User: Which surface of the CRISPR-associated endoribonuclease Cas2 from Chloroflexota does this antibody Fv cover?

Target: MADNRTTTLYVIAYDIPSNRRRSRVHKILSAFGRWTQYSLFECFLNERDYLRLQAMLAEHLEDAKDSVRIYPLCGTCQERVETVGGPPPEEPDLYVV

Starting Fv: VH: EVQLVESGGGLVQPGGSLRLSCAASGFTIKNKVIHWVRQAPGKGLEWVARIYTKNNLARYADSVKGRFTISADTSKNTAYLQMNSLRAEDTAVYYCSRRLFEDDDEKRVWGQGTLVTVSS VL: DIQMTQSPSSLSASVGDRVTITCRASQDVLDFLAWYQQKPGKAPKLLIYSTDNVQSGVPSRFSGSRSGTDFTLTISSLQPEDFATYYCQQELDLPWTFGQGTKVEIK

In silico complex, binder last:
């Protein structure tokens, strides 16, 4: 059973040569998290949403040409993220627009 | 030449079971997403189920949840739809479908469909 | 679930006419909208993917466009082989949902 209350920070990096597939992947990831730089997103996801994201990405990727790397960060690892320029990773509040 | 071929449709009584097959050629279904979509006679298209074969993550339409099971056997390059507790409203042509990318062009492959008729 | 409201349900047109079919999503689907053509007894045929990308082998008289959550399929000069039923489909989220279809008939 996926834990729907607890989120994990996933750092998602991709290398997608196709402009069209890259644009679609960027749009999908924007629905789940925040674009930070150079084909990289930060997504705070519970297990259910992580599995949903994986399936949505797979629909739009070509295994032979595309790569996606997903780094789950535990809470203590998340606190150790060092930021130079731009904001640090921050989980969005569901009641904040 | 990429193909999906559905099979296993037929006439079945209400409450019966049937297993549909979606055989793929020209690509491997490993680490892919395969969908089932159906169309009742004279009606529109309805999404039924999807499987992501990497982690066997399955999703189902509410109308079939608990009765249908989607699965895949990568060694046979085939996806399956096990249909149990069939009802008259499950009567439809069943298609399997997958997105394909060729030279940065997008294509959606559909099979020819297999007819399932549920009647007394 | 994302509802796709397609209009009109049917239309009659003559060869050479400009035909417009619209589809409204109940919530934002980004550009993840496809158009299909289906003839009796056949599987659906993809015409347009990602809102406005015409599939290889589809005649250039077919085009797609978007304004917010409103999507349009246009056939600039209707041909005899274009008499079919057309469906829009959102592919952003599951369940995939289709418009109810638009039957295009010869007048």
């Amino acid at each position: 059973m996926a834990d729907n209350r607890t989120t994990t920070l996933y750092v998602i990096a991709y290398d997608i040569p196709s402009n069209r597939r890259r644009s679609r992947v960027h749009k999908i990831l924007s629905a789940f998290g925040r674009w930070t730089q150079y084909s990289l997103f930060e997504c705070f996801l519970n297990e259910r949403d992580y599995l949903r994201l994986q399936a949505m990405l797979a629909e739009h990727l070509e295994d032979a040409k595309d790569s996606v790397r997903i780094y789950p960060l535990c809470g203590t690892c998340q606190e150790r993220v060092e930021t130079v320029g731009g904001p640090p990773p921050e989980e969005p509040d569901l009641y904040v627009v | 030449e990429v193909q999906l071929v559905e099979s296993g449709g037929g006439l079945v009584q209400p409450g019966g079971s049937l297993r549909l097959s979606c055989a793929a050629s020209g690509f491997t279904i490993k680490n892919k997403v395969i969908h089932w979509v159906r169309q009742a006679p004279g009606k529109g298209l309805e999404w039924v189920a999807r499987i992501y074969t990497k982690n066997n993550l399955a999703r189902y339409a509410d109308s079939v949840k608990g009765r249908f099971t989607i699965s895949a056997d990568t060694s046979k390059n085939t996806a399956y739809l096990q249909m149990n507790s069939l009802r008259a409203e499950d009567t439809a042509v069943y298609y399997c479908s997958r997105r394909l990318f060729e030279d940065d062009d997008e294509k959606r492959v559909w099979g020819q469909g297999t007819l399932v008729t549920v009647s007394s | 679930d994302i509802q796709m409201t397609q209009s009109p349900s049917s239309l009659s047109a003559s060869v050479g006419d400009r035909v417009t079919i619209t589809c409204r999503a109940s919530q934002d689907v980004l550009d993840f909208l496809a158009w299909y053509q289906q003839k009796p007894g056949k599987a659906p045929k993809l015409l347009i993917y990602s809102t406005d990308n015409v599939q290889s082998g589809v005649p250039s008289r077919f085009s797609g466009s978007r304004s917010g959550t409103d999507f349009t399929l246009t056939i600039s000069s209707l041909q005899p082989e274009d008499f079919a039923t057309y469906y829009c489909q959102q592919e952003l989220d599951l369940p995939w949902t289709f418009g109810q279809g638009t039957k295009v008939e010869i007048k």

Expert: It covers a mostly helical surface, with a basic stretch from R20 to K27 and a more mixed one from L51 to D63. Everything described here, structures and outcomes alike, is a model's prediction, plausible but unmeasured. Binder residues are marked HC or LC for the heavy or light chain, each numbered sequentially.

User: What does LC L30Y do?

Expert: LC L30, in CDR-L1, rests against target K27. With tyrosine the design ranks about the same, so the starting Fv remains the running best. The ring finds no lasting contact, which suggests that the leucine's contact is worth little.

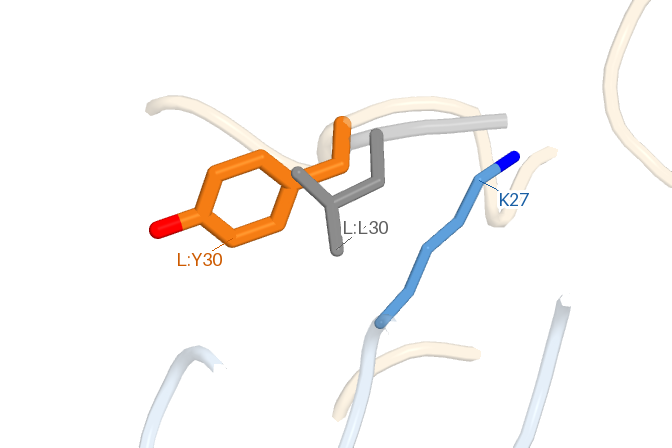
LC L30Y is shown with target K27, the old side chain in gray, the new one in orange and the target in blue. Each close-up shows one of several predicted models, with close polar atoms joined by dashes; a bond that most other predictions lack is treated as absent in the text.

User: And HC K32L?

Expert: HC K32, in CDR-H1, forms a salt bridge with target D63. The calculation has no real preference here, and lysine stays. Leucine makes no stable contact, so that bridge appears dispensable.

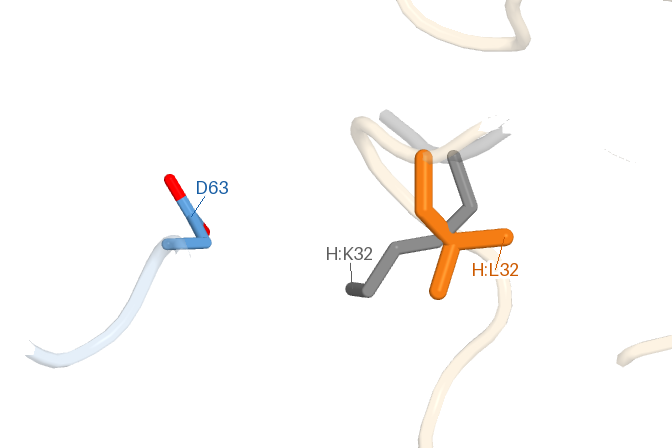
HC K32L is shown with target D63.

User: What about HC R99M in CDR-H3?

Expert: The arginine lies against target E59, pairing with its charge and hydrogen bonding to its backbone, but also sits near the positive target R24. Predicted binding is essentially unchanged, and arginine is retained. Methionine only grazes E59, and LC F32 loses contact with target H60. Relief from repulsion may offset the lost bonds.

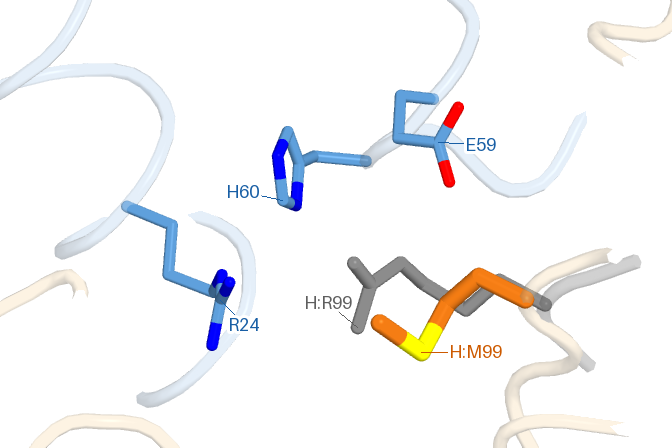
HC R99M is shown with target R24, E59 and H60.

User: How does HC L57E fare?

Expert: HC L57, in CDR-H2, leans on target L51. This substitution is favored by the calculation and enters the running best. Glutamate still meets L51, while HC R108 loses its salt bridge to target E59. These contacts do not explain the gain, though an acid may suit the nearby target R52.

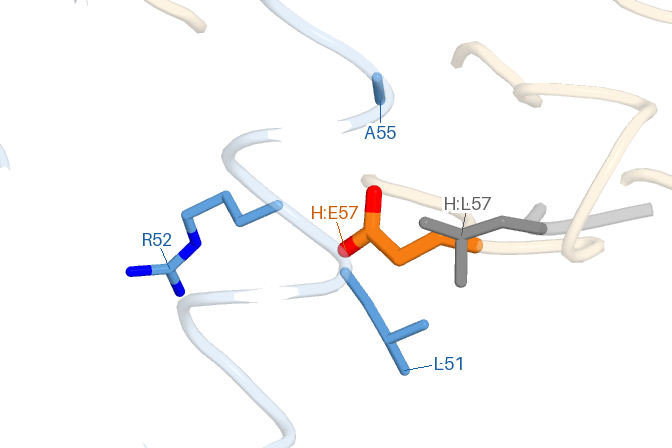
HC L57E is shown with target L51, R52 and A55.

User: What happens with HC Y52E in the same loop?

Expert: The tyrosine lies across target Q54, A55 and A58. The variant is predicted to bind more weakly and is dropped. Glutamate scarcely reaches A58, HC E57 leaves target L51, and HC D104 loses a salt bridge to target R21. New links from HC N31 to target D63 and HC R50 to target E59 apparently cannot replace a broad ring covering the helix.

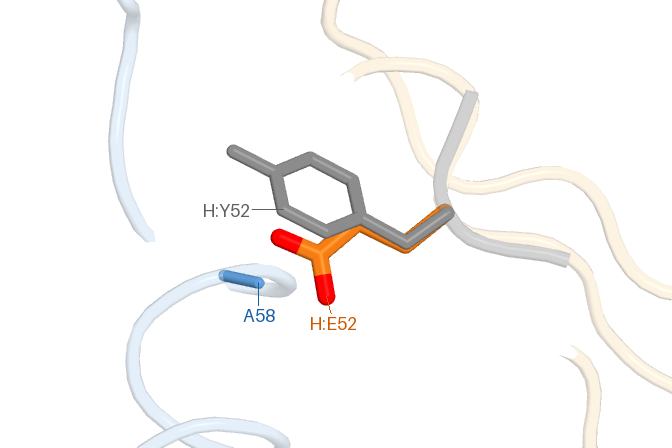
HC Y52E is shown with target A58, the old binder superimposed on the new pose.

User: Suppose HC N55R and LC D31R come together?

Expert: In the running best, HC N55 of CDR-H2 contacts target L51 and hydrogen bonds to target Q54, while LC D31 of CDR-L1 brushes target R24. The pair is far less likely to bind, by the model, and is discarded. No reliable pose emerges, so the new contacts are unknown. Arginine might crowd the helix at HC 55 or be repelled by the basic stretch at LC 31, but this step cannot separate the two.

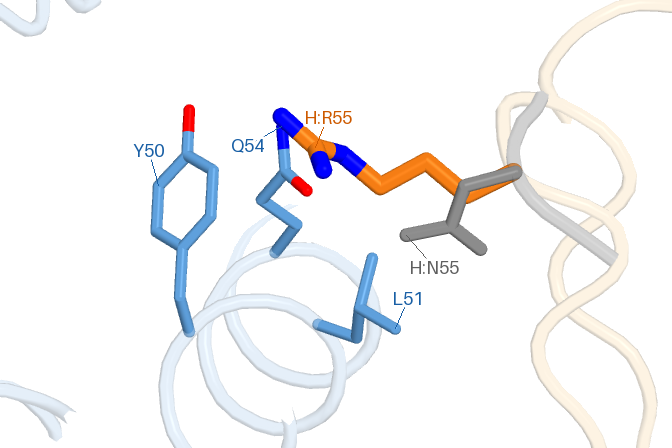
HC N55R is shown with target Y50, L51 and Q54, the variant superimposed on the earlier design's pose.

User: And HC D104N with LC S50G?

Expert: HC D104, in CDR-H3, makes a salt bridge with target R21, and LC S50, in CDR-L2, hydrogen bonds to target R24. The ranking hardly moves, and neither substitution is kept. Asparagine has no consistent partner and glycine only skims R24, so neither original bond seems essential.

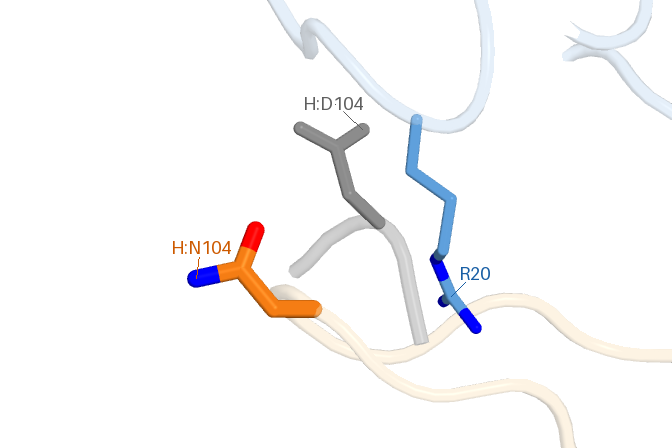
HC D104N is shown with target R20, the old binder superimposed on the new pose.

User: What does LC L30Y do now that HC E57 is present?

Expert: The leucine still sits against target K27. Again the design ranks level with the running best, which keeps leucine. Tyrosine again settles on nothing, suggesting that a larger ring offers little beside this lysine.

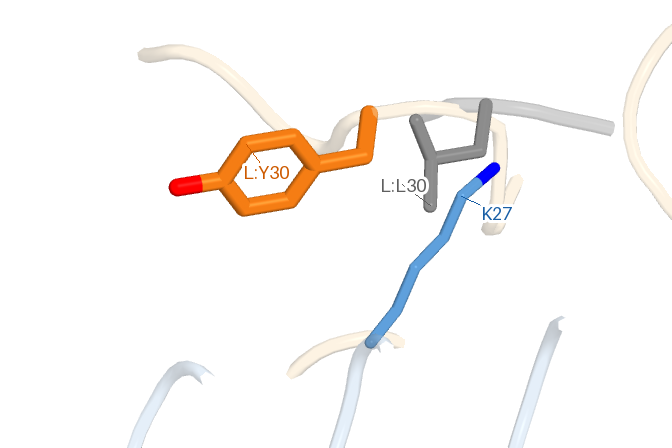
LC L30Y is shown with target K27.

User: What about HC D103N?

Expert: This CDR-H3 aspartate makes only glancing contact with target E62 and K65. The variant is predicted to bind more tightly and becomes the running best. HC N103 forms a backbone hydrogen bond to target R21. Since aspartate has the same backbone, the benefit may come from removing a negative charge near E62 and letting the loop settle.

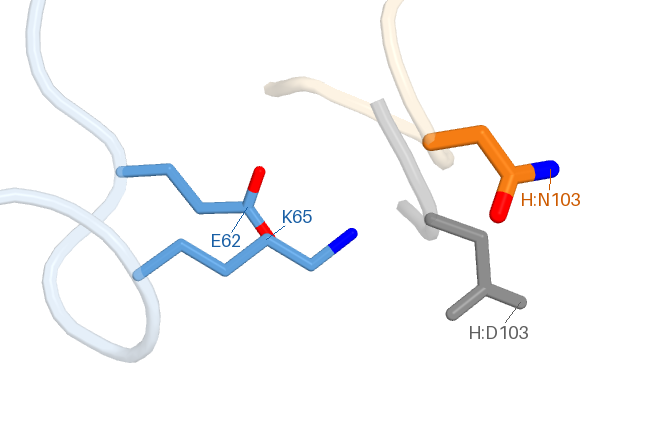
HC D103N is shown with target E62 and K65.

User: How do HC E57F and LC Y49Q fare together?

Expert: HC E57 contacts target L51, and the framework residue LC Y49 hydrogen bonds to target R20. This design ranks lower, so both substitutions are left behind. Phenylalanine keeps the L51 contact, while glutamine gives up R20 and just brushes target R24. HC V33 gains contact with target A58 and HC R99 a salt bridge to target E59, but HC H35 no longer presses against E59 and HC D104 loses its bridge to target R21. Losing either the acid or the tyrosine could be responsible.

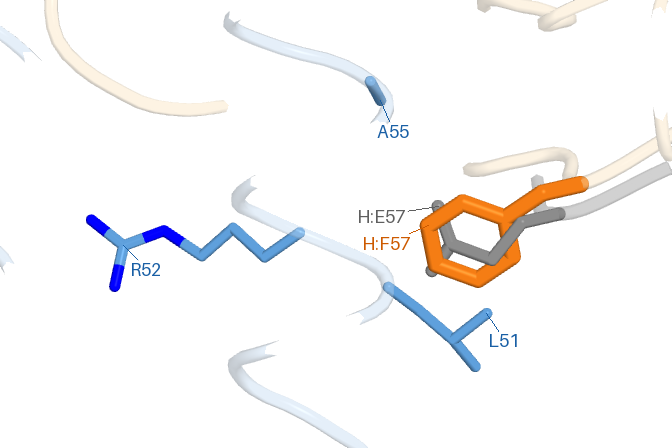
HC E57F is shown with target L51, R52 and A55.

User: And HC R50F?

Expert: HC R50, in CDR-H2, is only just within reach of target A55. Phenylalanine is disfavored by the calculation, and arginine stays. The ring settles against A55 and HC V33 reaches target A58, but close contacts disappear between HC H35 and target E59, LC D31 and target K27, and LC F32 and target I28. A local gain seems to cost fit across both chains.

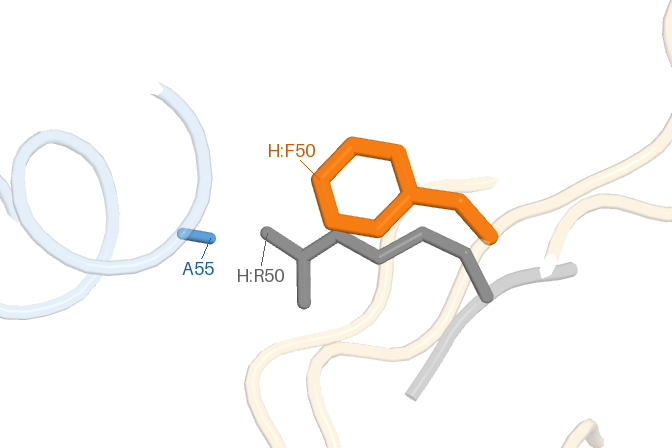
HC R50F is shown with target A55.

User: What does HC V33K change?

Expert: The valine, in CDR-H1, rests on target E59. By the model, the variant is about as likely to bind, and it is not carried forward. Lysine lies against E59 and hydrogen bonds to the backbone of target A58, E59 and L61. The pose shifts, adding salt bridges from HC R50 and HC R59 to target E59 and from HC R98 to target E62. However, HC H35 loses its hold on E59 and HC Y52 leaves target Q54, so gains and losses probably cancel.

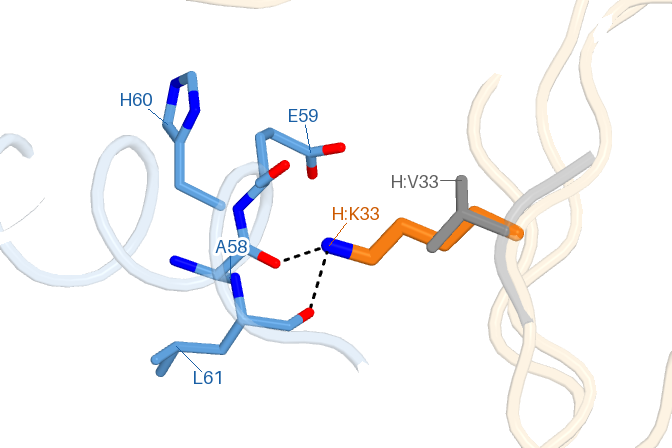
HC V33K is shown with target A58, E59, H60 and L61, the old binder superimposed on the new pose.

User: How about HC Y52F?

Expert: The tyrosine covers target Q54, A55 and A58. Removing its hydroxyl leaves predicted binding much the same, and the running best stands. Phenylalanine covers the same residues. Taken with HC Y52E, this suggests that the ring is what matters.

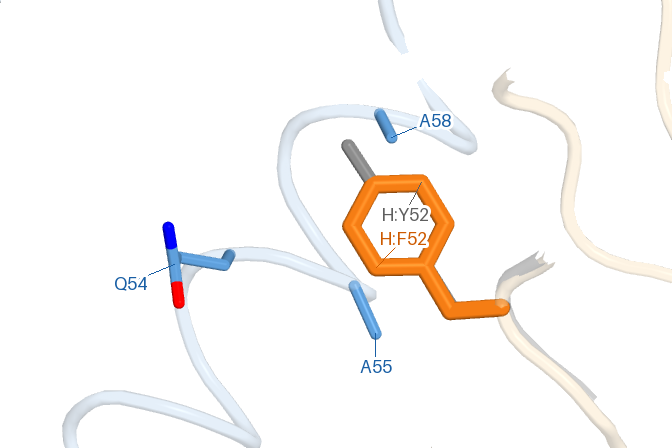
HC Y52F is shown with target Q54, A55 and A58.

User: What happens when HC V33N is paired with LC L30D?

Expert: HC V33 contacts target E59, while LC L30 now only grazes target K27. The pair ranks higher, and both substitutions join the running best. Asparagine hydrogen bonds to E59 and the backbone of target A55, and aspartate forms a salt bridge with K27.

Elsewhere, HC N55 gains a hydrogen bond to the backbone of target L51, HC E57 meets target R52, and HC R99 bridges to E59. LC D31 lets go of K27, and LC F32 of target I28. Both new side chains plausibly suit their charged neighbors better than hydrocarbon does, but neither can be credited alone.

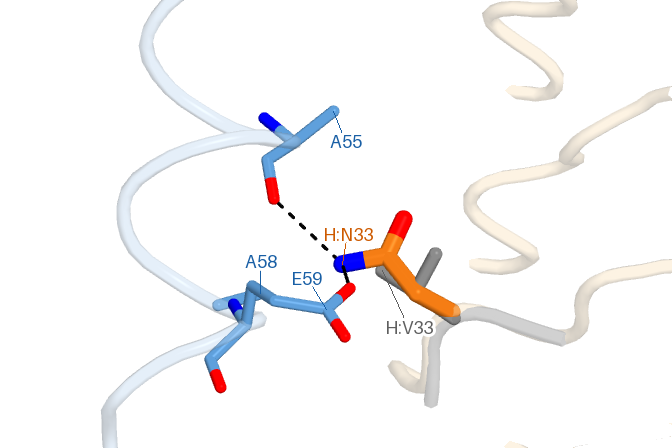
HC V33N is shown with target A55, A58 and E59.

User: And LC N53D?

Expert: This CDR-L2 asparagine hydrogen bonds to target R20. The calculation is roughly indifferent, so asparagine remains. Aspartate turns the link into a salt bridge, whose extra attraction may be spent on stripping water from the charges.

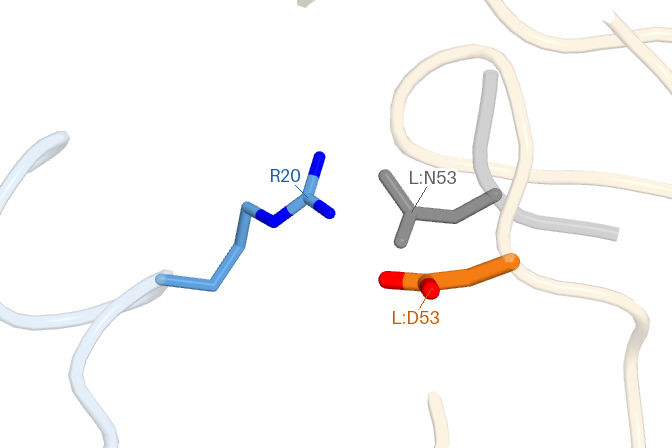
LC N53D is shown with target R20.

User: Which design is best overall?

Expert: The one carrying HC V33N, HC L57E, HC D103N and LC L30D. It ranks far higher than the start, and its interface is predicted with confidence.

Final Fv: VH: EVQLVESGGGLVQPGGSLRLSCAASGFTIKNKNIHWVRQAPGKGLEWVARIYTKNNEARYADSVKGRFTISADTSKNTAYLQMNSLRAEDTAVYYCSRRLFENDDEKRVWGQGTLVTVSS VL: DIQMTQSPSSLSASVGDRVTITCRASQDVDDFLAWYQQKPGKAPKLLIYSTDNVQSGVPSRFSGSRSGTDFTLTISSLQPEDFATYYCQQELDLPWTFGQGTKVEIK

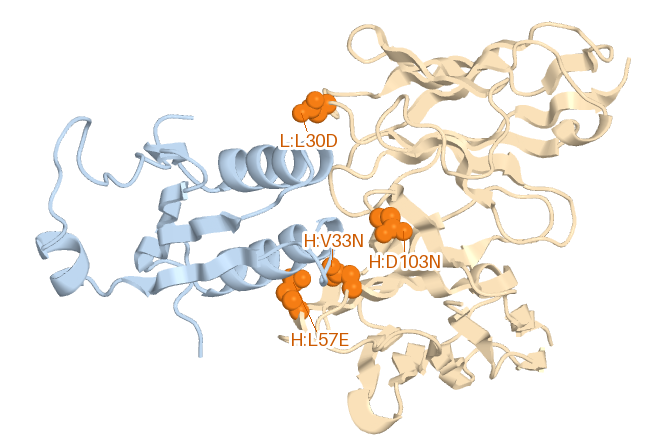
The final complex is shown with the target in pale blue, the binder in pale orange and side chains that differ from the start as orange spheres.

User: What does this target want from a binder?

Expert: The predictions favor an aromatic ring at HC 52 over target Q54, A55 and A58, glutamate at HC 57 beside target L51 and R52, and neutral asparagine over aspartate at HC 103 near target E62. They also favor, as a pair, asparagine at HC 33 for target E59 and aspartate at LC 30 for target K27.

In the modelled interface, HC H35 and HC R99 also hold E59, HC F101 lies against target R21 and H60 to E62, and HC E106 and LC E91 pair with target R24. Of these binder residues only HC R99 is varied, and methionine does about as well there.

The predictions argue against replacing the HC 52 ring with glutamate, placing phenylalanine at HC 50, combining HC E57F with LC Y49Q and, above all, introducing arginines together at HC 55 and LC 31. They tend to favor side chains that match the local charge while preserving the surrounding fit, and an extra salt bridge alone need not improve predicted binding.